The target is a bacterial protein containing a GIY-YIG domain, and the sequence used may be only one domain of it.

Target sequence: MYYVYILRSSKSNILYYGYTEDLKKRFNEHNNGKSKFTKGHLPWKLVFYCAFVNKQKAKDFELYLKSGSGKAFVYKRLVDVALVKDVKGNE

The binder was an antibody Fv, numbered here sequentially along each chain.

Starting design: VH: EVQLVQSGAEVKKPGSSVKVSCKASGGTLLHSYISWVRQAPGQGLEWMGGIIVFIDQTNYAQKFQGRVTITADESTSTAYMELSSLRSEDTAVYYCARSRAFGFDFLLDSWGQGTLVTVSS VL: NFMLTQPHSVSESPGKTVTISCTRSSGSIGRNYVYWYQQRPGSAPTTVIYRNNKRPSGVPDRFSGSIDSSSNSASLTISGLKTEDEADYYCQSGSFIEFVIVFGGGTKLTVL

Backbone model:
């Protein structure tokens, strides 16, 4: 299975978009500080994932989610806009 | 089709702990969000927390943070809830309930039968 | 965090229509789905409405759900009220990004 996933930082409320073939392992790597990009924003919560049988379809979907239209879809359908904007203003 | 079967009723002393089990049959918990919900006598439903089973990600209601521990065993398709430092106010029926772990759909589509925990001195 | 507020009790006669409100204290009601559960004494809750306004198989079409963004609330409406509808009703919503579930306080429906 090929996974596309979204993490939210509990520290900074930013989103991280990723692809992996082993989601459990990769999630733990992020939260153990094994990734340079994400270690500055620990800890992370998984907020979305999907699984693909076809590797290319997973990679295409990751690319879509990282695009302008994909990010708009994420903010409109997948996440609470208030949580994305500012942790202090989440009320 | 997933059916949730919980462990039996318990009577506990104040200050002790209780661990309630929730076993899935007719399916797996792997891609489930298993929630624990309690209901004190004559009171409403109160969400305590949940677990995304396949990654062991736990989320707790603020009220229970520090007293509740939720775990799961994928190999036995069983989730557990442990509540510590029990008080008489913790006397309640404790339910496990299942939703899908993703897709913005938190419908609790399967409920266990409930476990009565009585805390008495 | 937010709260969901329901009336404590409502009552109405058989054949009439009742509406049970569920008001969200902060954040938009429309950004997360609302679910409605029926609970009879001694039983686990059962679903009567999911995803704001959808009925599971076996739930009569006299049960309906709606969202009102202006009052930041959801409603469960039961038309053609029957004595078997006498139960406790809970709304549920949450935050999918926090994986937090919140129940309303519950409404006791009495059919007189």

The site on the target centred on a strand running from Trp44 to Ala51. Around it lay the strand residues Tyr3 and Arg8, helices bearing Leu23, Lys24, Phe27, Arg77 and Leu78, and a loop including Val79 and Asp80. All structures and outcomes below are computed predictions, untested by experiment.

## Candidate 1: light-chain Phe96

Leucine went in place of light-chain Phe96, a CDR-L3 residue that rested on target Leu78. The variant and the starting design were predicted to bind about equally, so the start was retained. Leucine made no lasting contact, suggesting that the ring's packing contributed little.

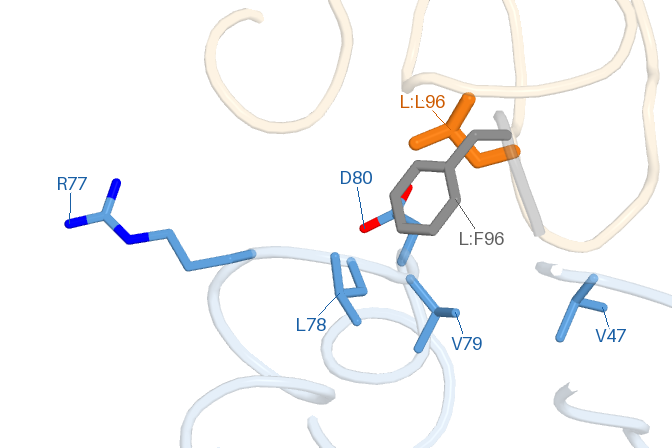
Leucine in place of light-chain Phe96, with the old side chain gray, the new one orange and target residues, including Leu78, blue. In every panel, a dashed line is a polar contact in that particular model; only those that persist from model to model count as bonds in the text.

## Candidate 2: heavy-chain Ile55

This candidate had valine in place of heavy-chain Ile55, which lay in CDR-H2 against target Lys24, Phe27 and Leu46. Benchmarked against the start, it ranked higher for predicted binding and became the best design so far.

Valine, one carbon smaller, kept the contacts with target Phe27 and Leu46 but left Lys24. Heavy-chain Phe54 now reached target Tyr3, while the heavy-chain Thr58 backbone lost its hydrogen bond to target Lys45. The smaller side chain may have let the loop settle more comfortably.

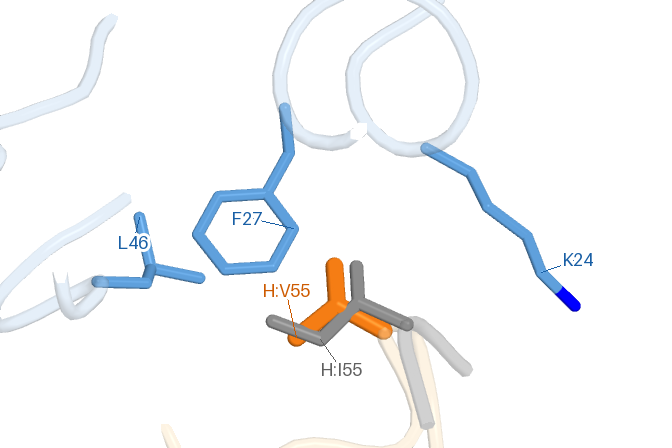
Valine in place of heavy-chain Ile55, beside target Lys24, Phe27 and Leu46.

## Candidate 3: light-chain Glu98

Glutamine went in place of light-chain Glu98, which packed against target Arg8 and formed a salt bridge with it. The substitution did not appreciably alter predicted affinity and was set aside. The uncharged glutamine only grazed Arg8, while heavy-chain Thr58 regained its backbone bond to target Lys45. Either the salt bridge was worth little or the regained bond offset its loss.

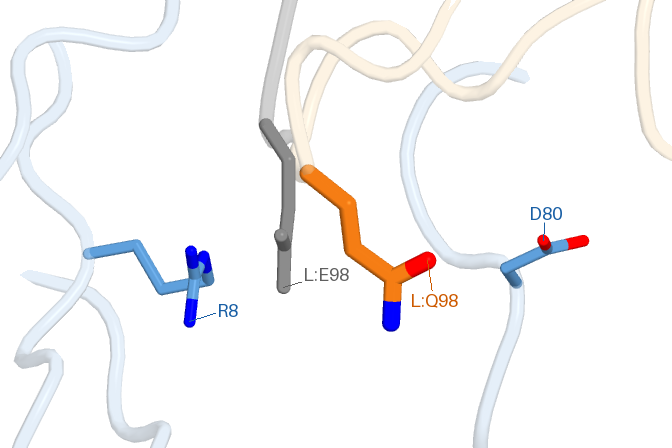
Glutamine in place of light-chain Glu98, near target Arg8 and Asp80.

## Candidate 4: heavy-chain His31

Next came phenylalanine in place of heavy-chain His31, a CDR-H1 residue that leaned on target Tyr49 and hydrogen-bonded to it. For predicted binding, this was highly detrimental, and histidine stayed. The variant could not be positioned reliably, so its contacts are unknown. Phenylalanine is larger and lacks histidine's ring nitrogens, making crowding and the loss of the hydrogen bond plausible causes.

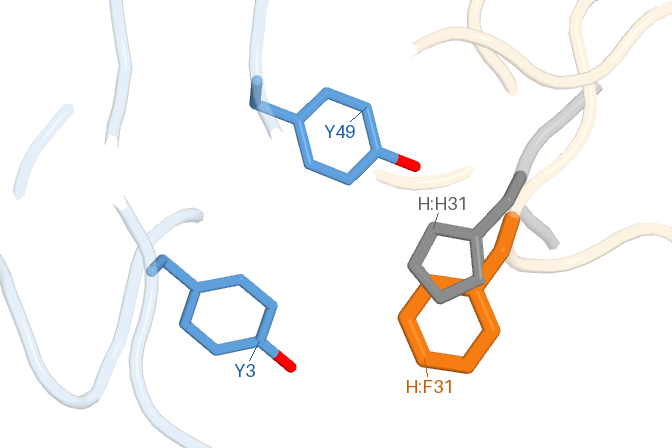
Phenylalanine in place of heavy-chain His31, with target Tyr3 and Tyr49.

## Candidate 5: light-chain Ser95

Phenylalanine went in place of light-chain Ser95, which hydrogen-bonded to target Asp80. Against the target, the variant was predicted to perform on par with the best design so far, and it was not kept. The ring lay against Asp80, apparently trading a polar contact for packing of similar value.

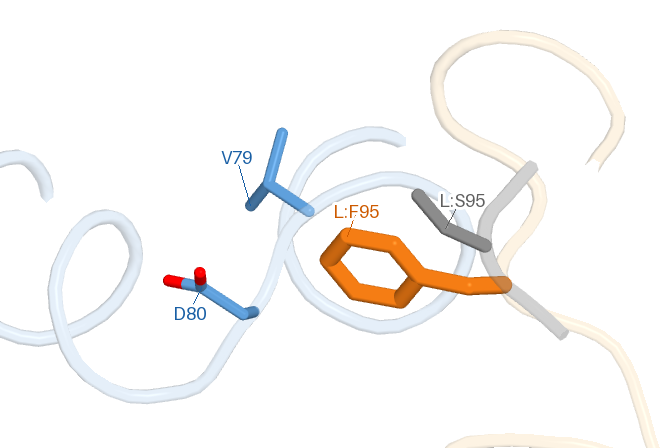
Phenylalanine in place of light-chain Ser95, near target Val79 and Asp80.

## Candidate 6: heavy-chain Phe102

This candidate put glutamate in place of heavy-chain Phe102, a CDR-H3 residue resting on target Tyr49. Versus the best design so far, it was predicted to bind tighter, and it was carried forward.

Glutamate still packed against Tyr49 and added a hydrogen bond to the backbone of target Ala51. Light-chain Ile97 also gained contact with target Val79. Glutamate's carbon stem probably preserved enough packing, while its carboxylate accepted a bond that phenylalanine could not.

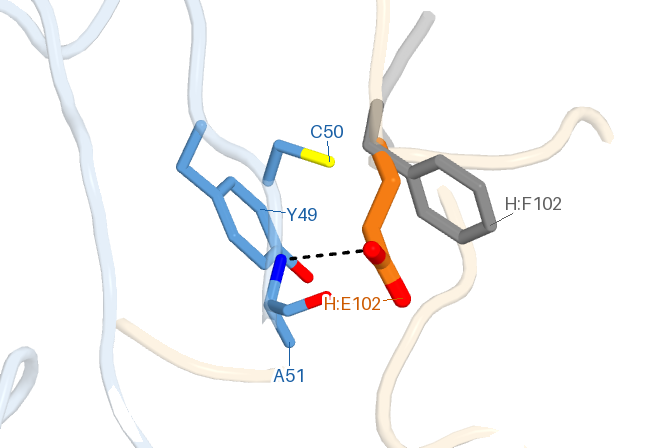
Glutamate in place of heavy-chain Phe102, beside target Tyr49, Cys50 and Ala51.

## Candidate 7: light-chain Phe96

Leucine in place of light-chain Phe96 was tried again on the updated design, where the ring still touched target Leu78. Set against the best design so far, it ranked about equally for predicted binding and was dropped. This time leucine contacted target Leu78 and Val79, while light-chain Ile97 lost Val79, so packing seemed merely to have been redistributed.

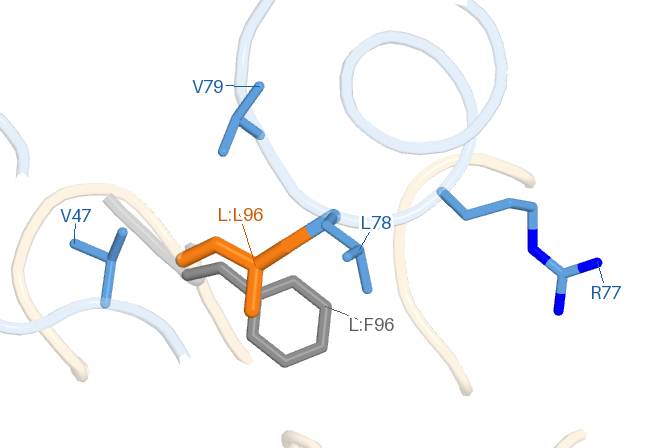
Leucine in place of light-chain Phe96, with target Arg77, Leu78 and Val79.

## Candidate 8: light-chain Phe99

Alanine went in place of light-chain Phe99, which covered target Leu46 and Val47. The substitution left predicted affinity essentially unchanged and was not adopted. Alanine had no stable contact, but light-chain Arg31 reached target Val79, and light-chain Ile97 moved from target Val79 to Val81. The ring may have been dispensable, or these adjustments may have compensated.

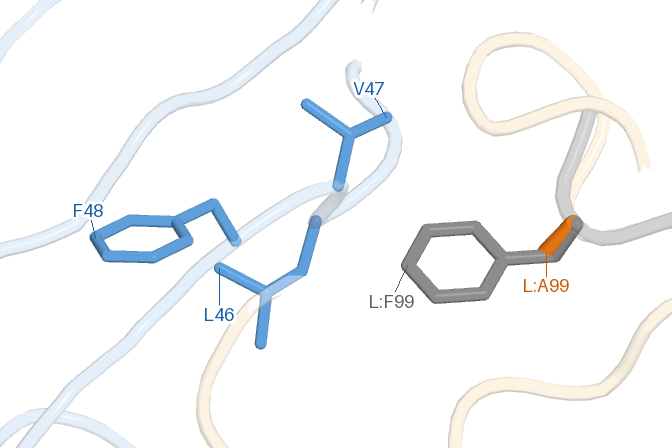
Alanine in place of light-chain Phe99, near target Leu46 and Val47.

## Candidate 9: heavy-chain Ala101

Here phenylalanine stood in place of heavy-chain Ala101, whose methyl group touched target Tyr49. For modelled binding this was detrimental, so alanine remained.

The ring spread along target Leu46, Val47, Phe48 and Tyr49, but the antibody shifted. Despite some new contacts elsewhere, target Tyr49 lost its packing with heavy-chain Glu102 and its backbone-to-backbone hydrogen bond with heavy-chain Gly103. The added bulk likely pushed CDR-H3 off the strand.

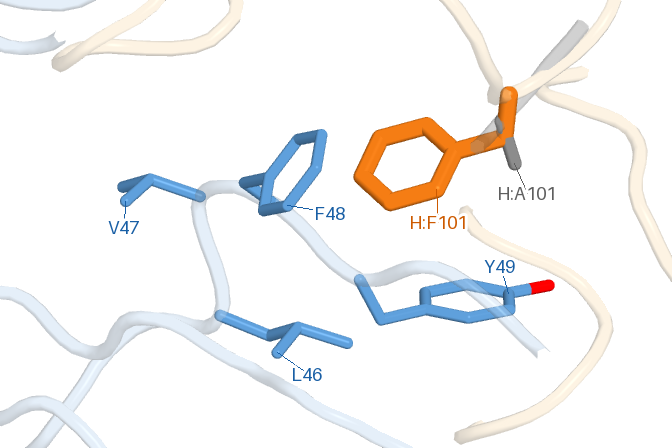
Phenylalanine in place of heavy-chain Ala101, along target Leu46 to Tyr49.

## Candidate 10: light-chain Ile97

Valine went in place of light-chain Ile97, which touched target Arg8 and Val79. In the predictions, the variant performed on par with the best design so far, which stood. Valine kept target Arg8 and exchanged Val79 for Leu78 and Val81, suggesting that this patch accepts more than one hydrophobic arrangement.

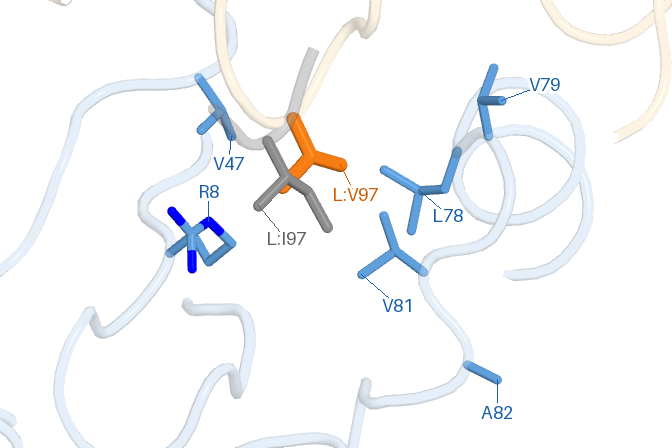
Valine in place of light-chain Ile97, among target Arg8, Leu78, Val79 and Val81.

## Candidate 11: heavy-chain Gln57

This candidate had aspartate in place of heavy-chain Gln57, which lay along target Lys45 and Leu46 and hydrogen-bonded to the Leu46 backbone. Versus the best design so far, it was expected to bind more weakly, and it was discarded.

Aspartate kept the backbone bond, touched target Phe27 and formed a salt bridge with target Lys45. However, glutamine's packing disappeared, as did the hydrogen bond from heavy-chain Asn59 to Lys45, amid other rearrangements. The new charge pair apparently could not repay what the shorter side chain gave up.

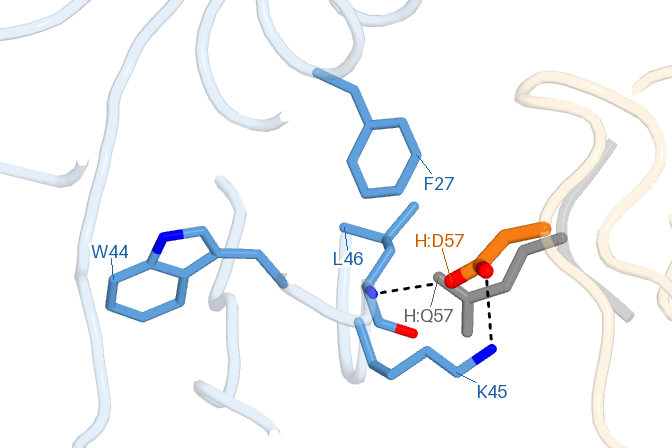
Aspartate in place of heavy-chain Gln57, beside target Phe27, Lys45 and Leu46.

## Candidate 12: heavy-chain Phe54

Isoleucine went in place of heavy-chain Phe54, which sat in CDR-H2 against target Tyr3, Leu23 and Tyr49. Benchmarked against the best design so far, the variant ranked higher for computed binding and replaced it.

Isoleucine kept the same partners, and heavy-chain Val55 now also reached target Leu23. Target Lys24 switched its salt bridge from heavy-chain Glu74 to Asp56. A compact, branched side chain may have seated the loop better against the helix.

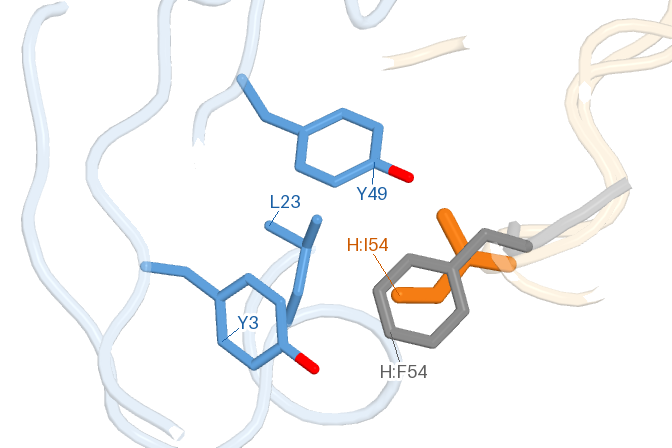
Isoleucine in place of heavy-chain Phe54, among target Tyr3, Leu23 and Tyr49.

## Candidate 13: heavy-chain Ile52

Tyrosine went in place of heavy-chain Ile52, which only brushed target Leu46 and Tyr49. The substitution decreased the antibody's predicted affinity and was rejected. Tyrosine packed against Leu46, and light-chain Phe99 gained contact with target Lys45. These added contacts do not explain the decline.

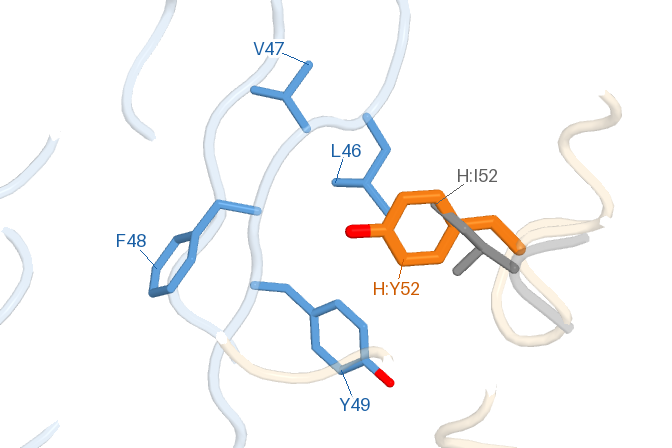
Tyrosine in place of heavy-chain Ile52, near target Leu46 and Tyr49.

## Candidate 14: light-chain Phe99

This candidate put isoleucine in place of light-chain Phe99, still resting on target Leu46 and Val47. For predicted binding it was roughly neutral, and phenylalanine stayed. Isoleucine touched only Val47. Together with the alanine result, this suggested that the position did not depend on a ring.

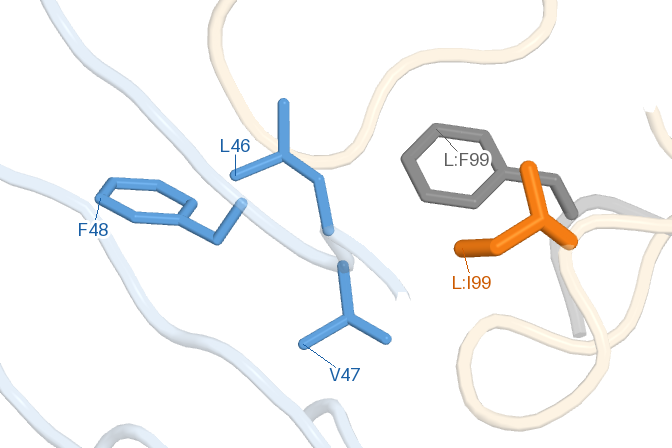
Isoleucine in place of light-chain Phe99, with target Leu46, Val47 and Phe48.

## Candidate 15: light-chain Tyr33

Asparagine went in place of light-chain Tyr33, a CDR-L1 residue in glancing contact with target Arg77. The variant was predicted to perform about as well as the best design so far and was not kept. Asparagine likewise only skimmed Arg77. Although some contacts elsewhere changed, the position was probably too peripheral to matter much.

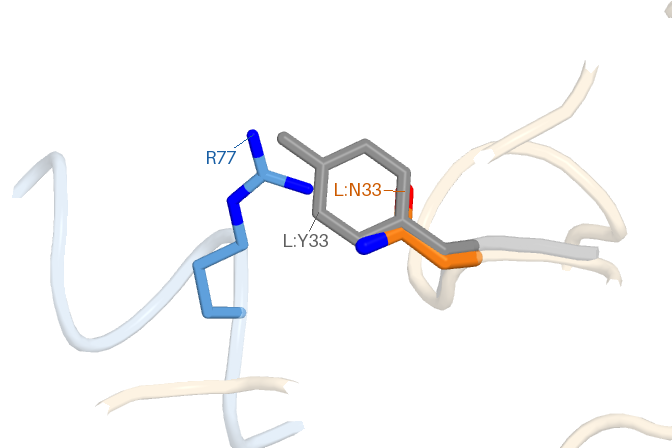
Asparagine in place of light-chain Tyr33, near target Arg77.

## The resulting design and what the target wants

The best design overall was candidate 12, with isoleucine in place of Phe54, valine in place of Ile55 and glutamate in place of Phe102, all in the heavy chain. It ranked far above the start for predicted binding, and its interface was modelled with confidence.

Final design: VH: EVQLVQSGAEVKKPGSSVKVSCKASGGTLLHSYISWVRQAPGQGLEWMGGIIVIVDQTNYAQKFQGRVTITADESTSTAYMELSSLRSEDTAVYYCARSRAEGFDFLLDSWGQGTLVTVSS VL: NFMLTQPHSVSESPGKTVTISCTRSSGSIGRNYVYWYQQRPGSAPTTVIYRNNKRPSGVPDRFSGSIDSSSNSASLTISGLKTEDEADYYCQSGSFIEFVIVFGGGTKLTVL

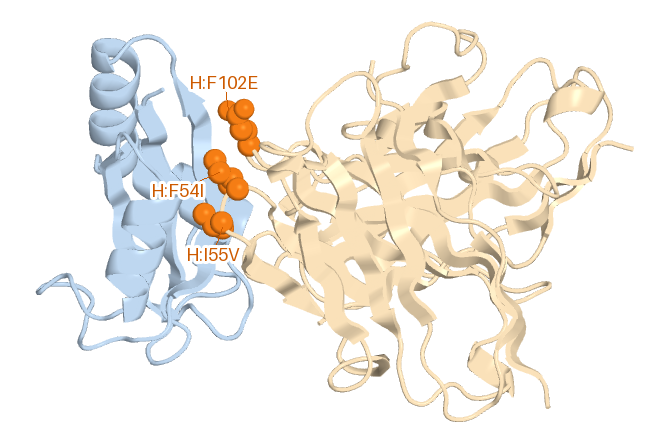
The final complex, with the target pale blue, the binder pale orange and side chains that differ from the start as orange spheres.

The predictions favor a heavy chain fitted closely to the target strand. Around target Tyr49, that means a hydrogen-bonding histidine at heavy-chain position 31, a small residue at 101, the backbone bond from Gly103, and a glutamate at 102 that reaches the target Ala51 backbone. The hydrophobic patch around target Leu23, Phe27 and Leu46 favors compact, branched side chains at heavy-chain positions 54 and 55. Beside them, heavy-chain Gln57 supplies both packing and a backbone bond, while Asp56 and Asn59 engage target Lys24 and Lys45.

The light chain covers target Arg8, Val47 and the region around Leu78, but it tolerated every single substitution tried, with no clear predicted gain. The changes to avoid lay in the heavy chain: phenylalanine at 31 or 101, tyrosine at 52 and aspartate at 57. On this target, a larger side chain or a new salt bridge did not by itself improve predicted binding, and the favored substitutions made a side chain smaller while preserving its main packing.